# An antibody Fv against a Chloroflexota heavy-metal-associated domain

The binder covered an acidic helix, the loop leading into it and the end of a neighbouring helix on a heavy-metal-associated domain-containing protein from a Chloroflexota bacterium. All structures and outcomes here were computed, and none came from an experiment.

Target sequence: MATEITLEVPAVHCDSCVKTITRTLQALPTVVIADADPLTKLVRLEFEESAVSIGDIREALDEVGFSAED

Starting Fv: VH: QVHLEESGGGLVKPGGSLRLSCVASGFTFDDYKMSWIRQAPGKGLEWLSYINAAGNSISNADSMKGRFTISRDNARSSLYLQVHSLRVEDTAVYYCARPRLIPLRGEKPTTHWGQGTLVTVSS VL: QSALTQPPSASGTPGQRVTISCSGSSSIFRDNRIHWYQQLPGTAPKLLIYSDNNRPSGVPDRFSGSRSGTSASLAISGLRSEDEADYYCAARDSRRRLYVFGTGTKVTVL

A model of the two together, with the target as the first chain:
């Protein structure tokens, strides 16, 4: 069963940022971006906890400079 | 093949400074987060710092606060650790690492560590 | 924030099963997976298990990982003399943007 979460990503501010985040996260096993909004800085996504953890998602964002807030 | 080679270790007196270097080859260095880890003789592994691929975001262990600075030069495929105000307890092998463990879809784990460089702090 | 804690040593005779525990805070275990490294004498650490229970290519299936609650376990079945090494669990503390290594366990083959 997929888990849905919303992360605040303060560095997101344009469509290019959204494309980078989407490409980065969807390269991870099972992760799909449901919504990403450069105005609200919110990224909503789904994933299977059996394949990837929220810590893995946060690490991937950190790696490309789009760290999520708590 | 992926290779990480640390250098810059050696014998230094307490209060001294060193700059550790790590030269990367066999992969696109500027696509990867990089990390420093150390291990004192007979002791466990201690993570020190990460720097993101672009070099504009850094995370440090509390033990590094104020004395060690991580940086990278993507044009030279190099990672650095500047160490200041060295103490005897900083004696350790210092490892350069490419830490990403979770494979991308269809890939194997890509983590890699260098051989380490020894820093000895002795009066 | 708590470190990852392991027993300082474990031992067995050839052919036996040895288990190594790794315990830590609920916040680390809730959000992150546990990884295991083997360090043979005089060498850099080598990834042994990632994401709780996955073996990288080249790691024998006698090594296995599991987790329950705030504890993870590495099991070595069919213990061999070449398994004499130091073993570390590790995790990302994603909320603090840190990595943590366990305190380490020296495995001795008797």
């Amino acid at each position: 069963m997929a888990t849905e979460i919303t992360l605040e990503v303060p560095a997101v501010h344009c469509d290019s940022c959204v494309k980078t985040i989407t490409r980065t996260l969807q390269a991870l096993p099972t992760v799909v971006i449901a919504d990403a909004d450069p105005l609200t800085k919110l990224v909503r996504l789904e994933f299977e906890e059996s394949a990837v953890s929220i810590g893995d998602i946060r690490e991937a964002l950190d790696e490309v400079g789009f760290s999520a807030e708590d | 093949q992926v290779h990480l080679e640390e250098s810059g270790g050696g014998l230094v007196k307490p209060g001294g400074s060193l700059r550790l270097s790590c030269v990367a080859s066999g992969f696109t260095f500027d696509d990867y987060k990089m990390s420093w880890i150390r291990q004192a003789p007979g002791k466990g592994l201690e993570w020190l710092s990460y720097i993101n691929a672009a070099g504009n975001s850094i995370s440090n262990a509390d033990s590094m606060k104020g004395r060690f600075t991580i940086s990278r030069d993507n044009a030279r495929s190099s990672l650095y650790l500047q160490v200041h105000s060295l103490r005897v307890e900083d004696t350790a092998v210092y490892y350069c690492a490419r830490p990403r463990l979770i494979p991308l879809r269809g890939e194997k784990p890509t983590t890699h560590w260098g051989q380490g460089t020894l820093v000895t702090v002795s009066s | 924030q708590s470190a990852l804690t392991q027993p300082p040593s474990a031992s067995g005779t050839p052919g036996q099963r040895v288990t190594i525990s790794c315990s830590g805070s609920s916040s680390i275990f809730r959000d992150n997976r546990i990884h295991w490294y083997q360090q043979l004498p005089g060498t850099a650490p080598k990834l042994l298990i990632y994401s709780d229970n996955n073996r990288p290519s080249g790691v024998p299936d006698r090594f296995s990982g599991s987790r329950s609650g705030t504890s993870a376990s590495l099991a070595i079945s069919g213990l061999r003399s070449e398994d004499e090494a130091d073993y570390y669990c590790a995790a990302r503390d994603s909320r603090r943007r840190l990595y943590v290594f366990g305190t380490g366990t020296k495995v001795t083959v008797l």

Binder residues carry H: or L: for the heavy or light chain, and target residues have no prefix. Numbering is sequential along each chain. Each round mutated the incumbent, the best design up to that point, and was compared with it.

## The base of CDR-H3 and the light-chain loops

Round 1 tested H:T111N in CDR-H3, where the threonine had no lasting contact with the target. The modelled interaction was essentially unchanged, and the incumbent stayed. Asparagine made no steady contact either, so the swap probably lay too far away to matter.

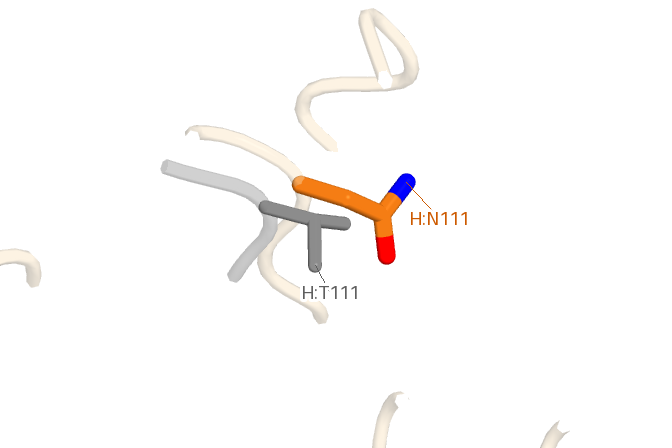
H:T111N, with no target residue near enough to draw; close-ups show the old side chain in gray, the new in orange and target residues in blue. Throughout, dashed lines are the polar contacts of just the one model drawn; the text goes by what most predictions agree on, which may be fewer bonds.

In round 2, L:S94G removed a CDR-L3 serine that rested against R58. The modelled interaction got stronger, and the mutation was kept. Glycine made no steady contact, but L:R92 now leaned on R58 and L:R97 on D62, while L:R95 left both D70 and the like-charged R58. Glycine's flexibility may have let the loop settle more comfortably.

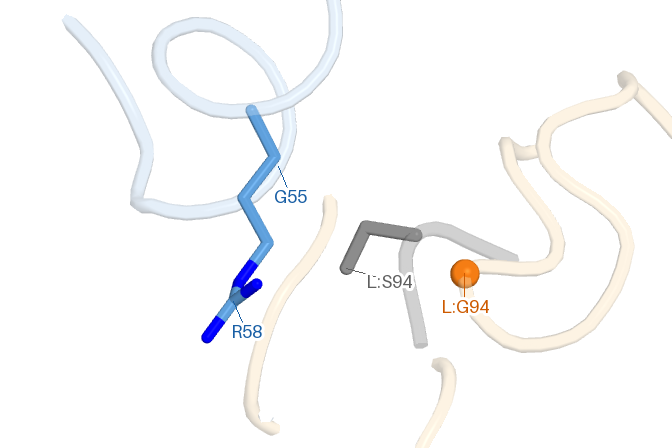
L:S94G beside target G55 and R58.

Round 3 combined L:N32F, L:R92I and L:Y99K. In CDR-L1, L:N32 had only grazed S53 and G55. In CDR-L3, L:R92 lay against R58 and E59 and salt-bridged D62, and L:Y99 hydrogen-bonded to E59. The predicted interaction became far weaker, and the set was dropped. No reliable binding pose emerged. Losing polar partners for the acidic helix was a plausible cause, but no single mutation could be blamed.

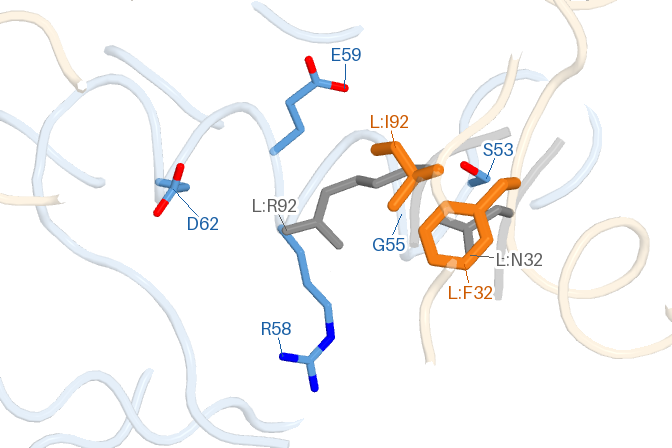
L:R92I and L:N32F with target S53, G55, R58, E59 and D62.

## CDR-H3 and CDR-L3 along the acidic helix

Round 4 introduced H:R100M, replacing a CDR-H3 arginine that formed a salt bridge with E63. The modelled interaction weakened, so the incumbent stood. Methionine found no steady partner, and L:Y99 lost its hydrogen bond to E59. A new bridge from L:R92 to E59 apparently could not make up for the missing charge beside E63.

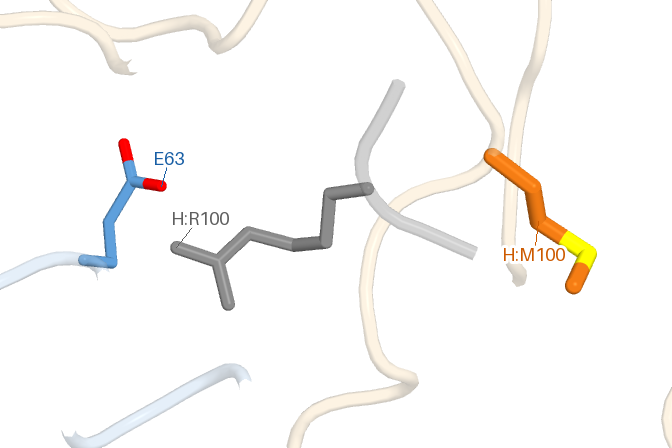
H:R100M next to target E63.

H:I102M, in round 5, changed a CDR-H3 residue that sat against D56. The prediction hardly moved, and isoleucine stayed. Methionine kept the D56 contact and also reached P29, but the extra reach seemed to add little.

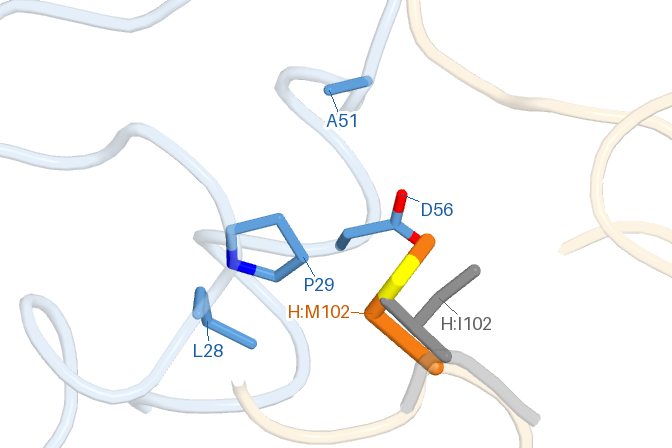
H:I102M among target L28, P29, A51 and D56.

Round 6 tried L:R92Y on the arginine that touched R58 and E59 and paired with D62. This strengthened the modelled interaction, and the variant became the incumbent. Tyrosine lay against E59. H:K33 switched its salt bridge from E59 to D62, which also gained a hydrogen bond from H:Y50. The ring may have covered the helix well while removing a positive charge near R58.

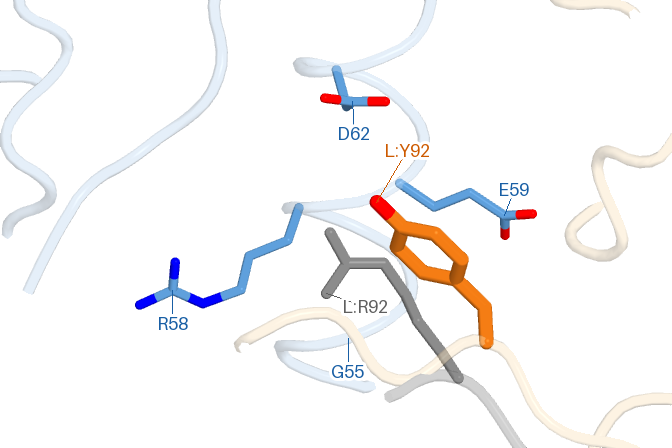
L:R92Y with target G55, R58, E59 and D62.

Round 7 brought together H:I102V, L:R33G and L:R95N. H:I102 had touched L28 and D56, and L:R33 in CDR-L1 had hydrogen-bonded to the backbone of E49 and V52. L:R95 in CDR-L3 was again bridging to D70, close to R58. The modelled interaction came out much weaker, and none was adopted. Valine touched only D56, glycine merely brushed S53, and asparagine hydrogen-bonded to R58 in place of the D70 bridge. The lost arginine contacts were likely suspects, though the round could not separate the effects.

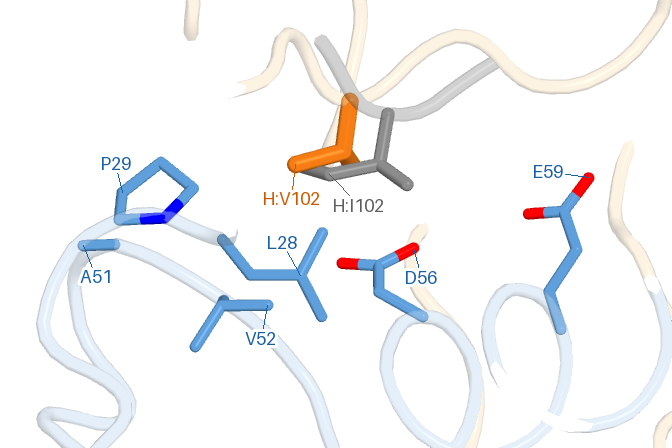
H:I102V, one of the round's mutations, with target L28, P29, V52, D56 and E59.

## Around D62 and E63

In round 8, H:K33M replaced a CDR-H1 lysine that salt-bridged D62, lay against E63 and made a backbone hydrogen bond to it. The result was a stronger modelled interaction, and methionine was carried forward. It kept the backbone bond and nestled against both acids. L:Y92 took over from H:Y50 in hydrogen-bonding to D62. Burying a charge costs it its surrounding water, so a neutral chain may have fitted better here, with neighbours satisfying D62.

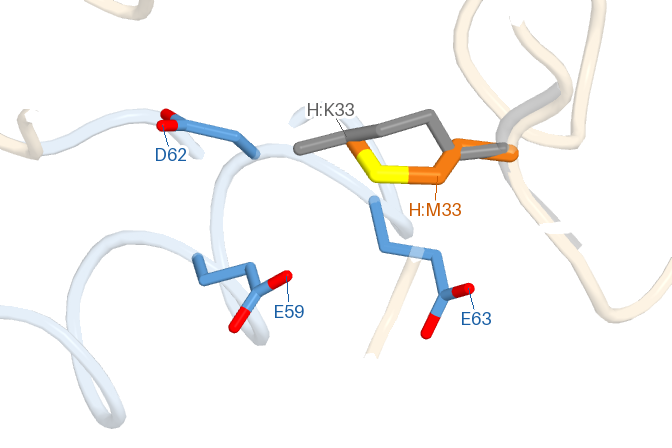
H:K33M facing target E59, D62 and E63.

Round 9 made H:M33R at that same methionine, which rested on D62 and E63. Predicted binding weakened sharply, and methionine remained. Arginine bridged to both E59 and D62, but the hydrogen bond to D62 passed from L:Y92 back to H:Y50. As with lysine, the salt bridges perhaps failed to repay the cost of enclosing a charge, and the bulkier group may have added crowding.

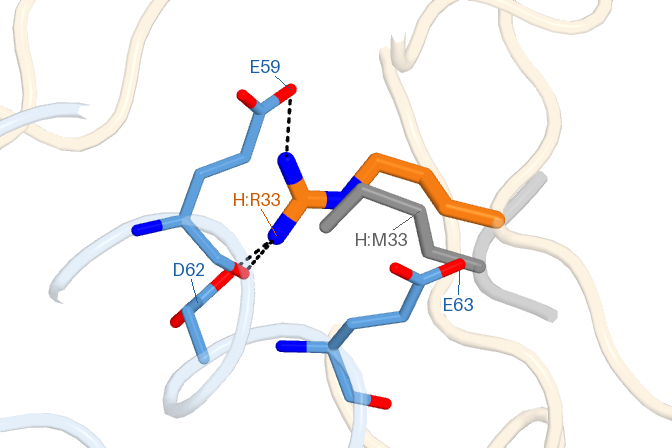
H:M33R facing target E59, D62 and E63.

Round 10 tested H:A53P in CDR-H2, where alanine shared a main-chain hydrogen bond with E63. The modelled interaction got weaker, and the mutation was discarded. Proline still touched E63, but that bond disappeared, as did the one from H:M33. Proline has no backbone NH to donate, which probably explained the loss.

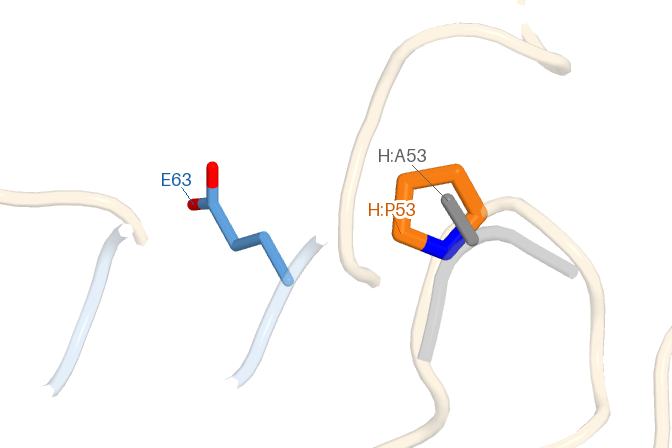
H:A53P beside target E63.

L:R97K followed in round 11, at a CDR-L3 arginine that lay against D62 and formed a salt bridge with it. The modelled interaction held level, leaving the incumbent in place. Lysine preserved the bridge and hydrogen-bonded to the A68 backbone, though it came close to R58. Either positive residue seemed adequate.

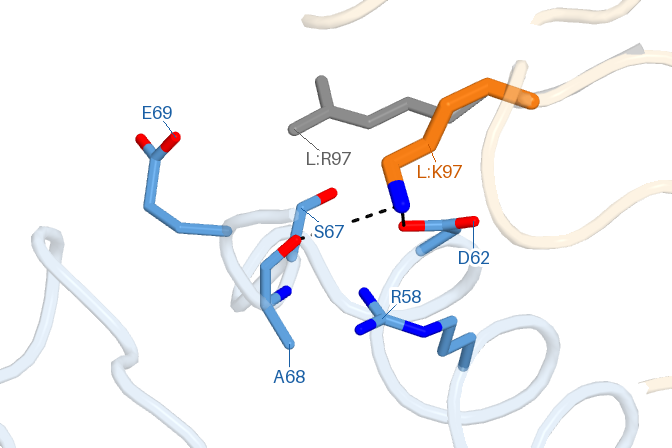
L:R97K with target R58, D62, S67, A68 and E69.

## The loops surrounding E59 and the helix end

Round 12 took H:I102V alone, shortening the side chain that touched L28 and D56. It made no appreciable difference to the prediction and was not kept. Valine retained only the D56 contact. This tolerance suggested that the light-chain mutations had caused the drop in round 7.

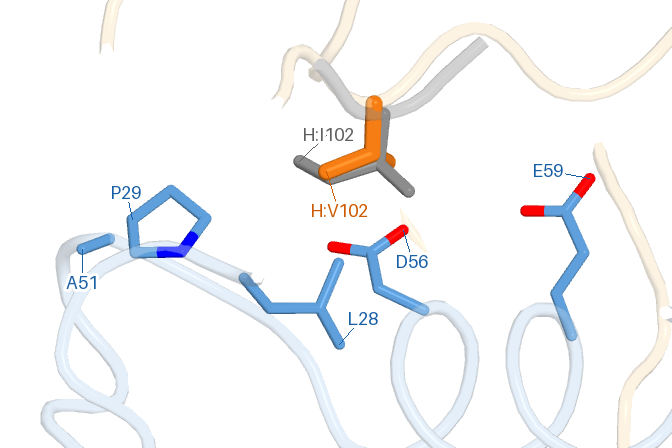
H:I102V among target L28, P29, A51, D56 and E59.

Round 13 applied L:Y92I to the tyrosine that covered E59 and hydrogen-bonded to D62. A far weaker modelled interaction resulted, and tyrosine stayed. Isoleucine still touched E59 but could not bond to D62, and L:D31 lost contact with I54. Since arginine and tyrosine had both done better here, the position appeared to need a long side chain with a polar tip.

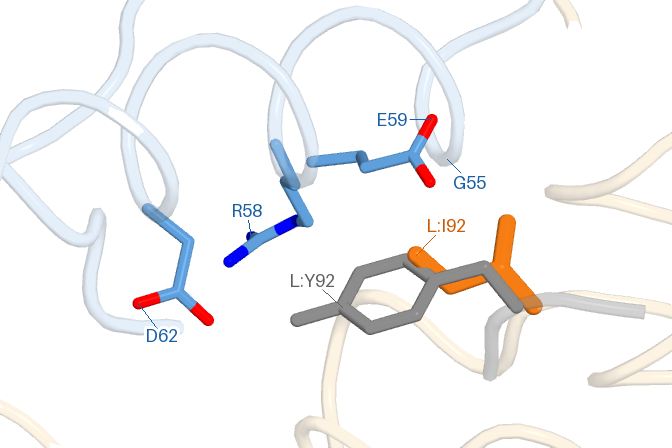
L:Y92I with target G55, R58, E59 and D62.

In round 14, H:P99I altered a CDR-H3 proline that only skimmed E59. The modelled interaction was about as strong as before, so proline was retained. Isoleucine was equally peripheral. H:I102 gained contact with E59 and A60 while H:R100 lost packing against E59 and E63, shifts that may have cancelled out.

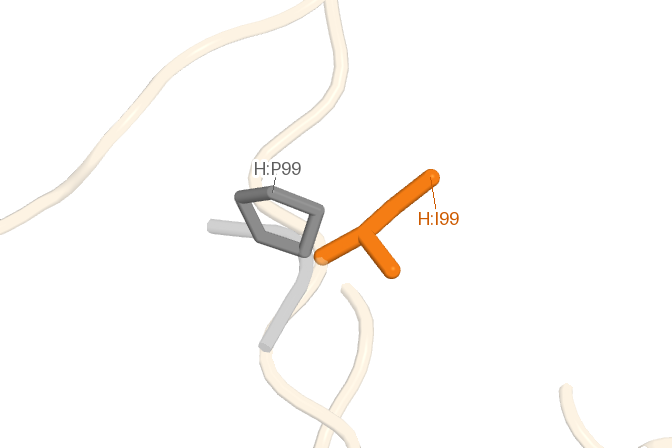
H:P99I, with no target residue close enough to draw.

Round 15 combined H:R100E, L:G94S and L:R95P. H:R100 had lain against E59 and bridged to E63, L:G94 had lightly touched R58 and D62, and L:R95 had bridged to D70. The modelled interaction weakened greatly, and the set was rejected. The variant had no dependable pose. Glutamate would be expected to repel E59 and E63, but restoring serine and adding proline could also have contributed.

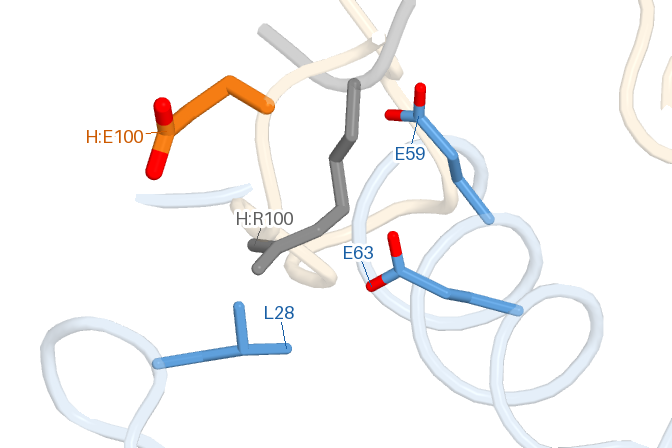
H:R100E, laid onto the incumbent's pose, with target L28, E59 and E63.

Round 16 grouped H:Y32A in CDR-H1, H:L101M in CDR-H3 and L:I28L in CDR-L1. H:Y32 had just brushed E63 and H:L101 E59, while L:I28 had no steady contact. Together they made the modelled interaction stronger, and all were kept. The new residues were just as marginal, but H:R100 added a salt bridge to E59 and shifted its packing from E63 to A60. The benefit was possibly indirect, and no one mutation could be credited.

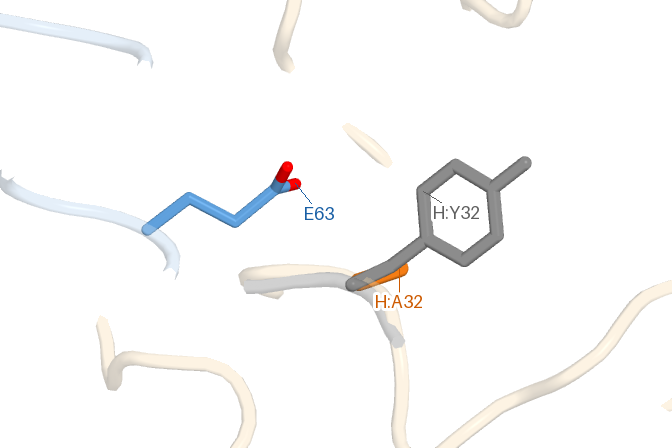
H:Y32A, one of the round's mutations, near target E63.

Round 17 tried H:N52Y on a CDR-H2 asparagine that sat against E63. The predicted interaction was much weaker, and the incumbent stood. Tyrosine reached D62 and G65 and hydrogen-bonded to S67, but it left E63, and H:R100 lost its bridge to E59. The large ring may have nudged the heavy chain out of position.

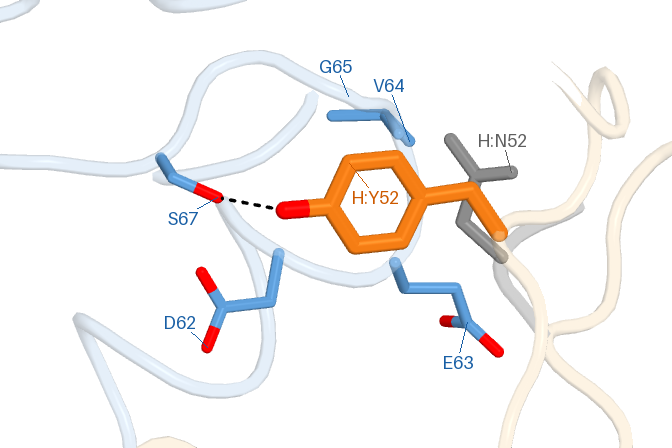
H:N52Y with target D62, E63, V64, G65 and S67.

## The whole interface

The best design came from round 16 and carried H:Y32A, H:K33M, H:L101M, L:I28L, L:R92Y and L:S94G. Its modelled interaction was far stronger than the starting design's, and its interface was predicted with confidence.

Final Fv: VH: QVHLEESGGGLVKPGGSLRLSCVASGFTFDDAMMSWIRQAPGKGLEWLSYINAAGNSISNADSMKGRFTISRDNARSSLYLQVHSLRVEDTAVYYCARPRMIPLRGEKPTTHWGQGTLVTVSS VL: QSALTQPPSASGTPGQRVTISCSGSSSLFRDNRIHWYQQLPGTAPKLLIYSDNNRPSGVPDRFSGSRSGTSASLAISGLRSEDEADYYCAAYDGRRRLYVFGTGTKVTVL

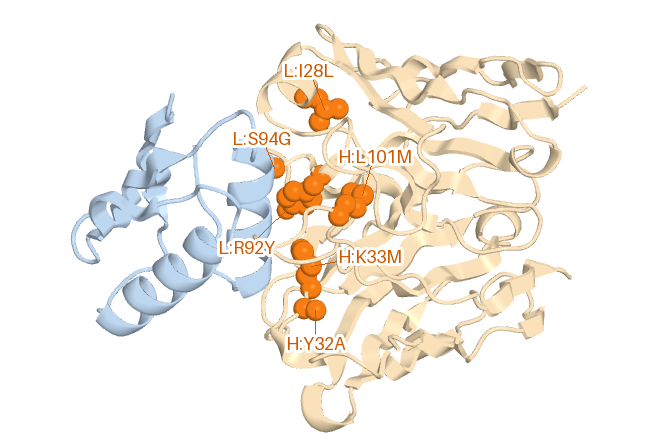
The final complex, with the target pale blue, the binder pale orange and side chains that differ from the start as orange spheres.

The predictions favored a mixed set of partners for E59, D62 and E63: arginine at H:100, arginine or lysine at L:97, a hydrogen-bonding tyrosine at L:92 and neutral methionine at H:33. They also favored glycine at L:94, a compact residue at H:52 and a free backbone NH at H:53. H:102 accepted each aliphatic or methionine side chain tried.

Around this core, H:R105 held the backbone of Q26, A27, L28 and V31, and L:D31 that of S53 and G55, though neither was mutated. L:R33 bonded to the E49 backbone, L:Y99 to E59 and L:R95 to D70. These were changed only in combinations, all predicted to bind far more weakly.

The predictions argued against positive charge at H:33, removing it at H:100, isoleucine at L:92, proline at H:53 and a bulky ring at H:52. Even on this acidic surface, extra salt bridges did not reliably strengthen the modelled interaction.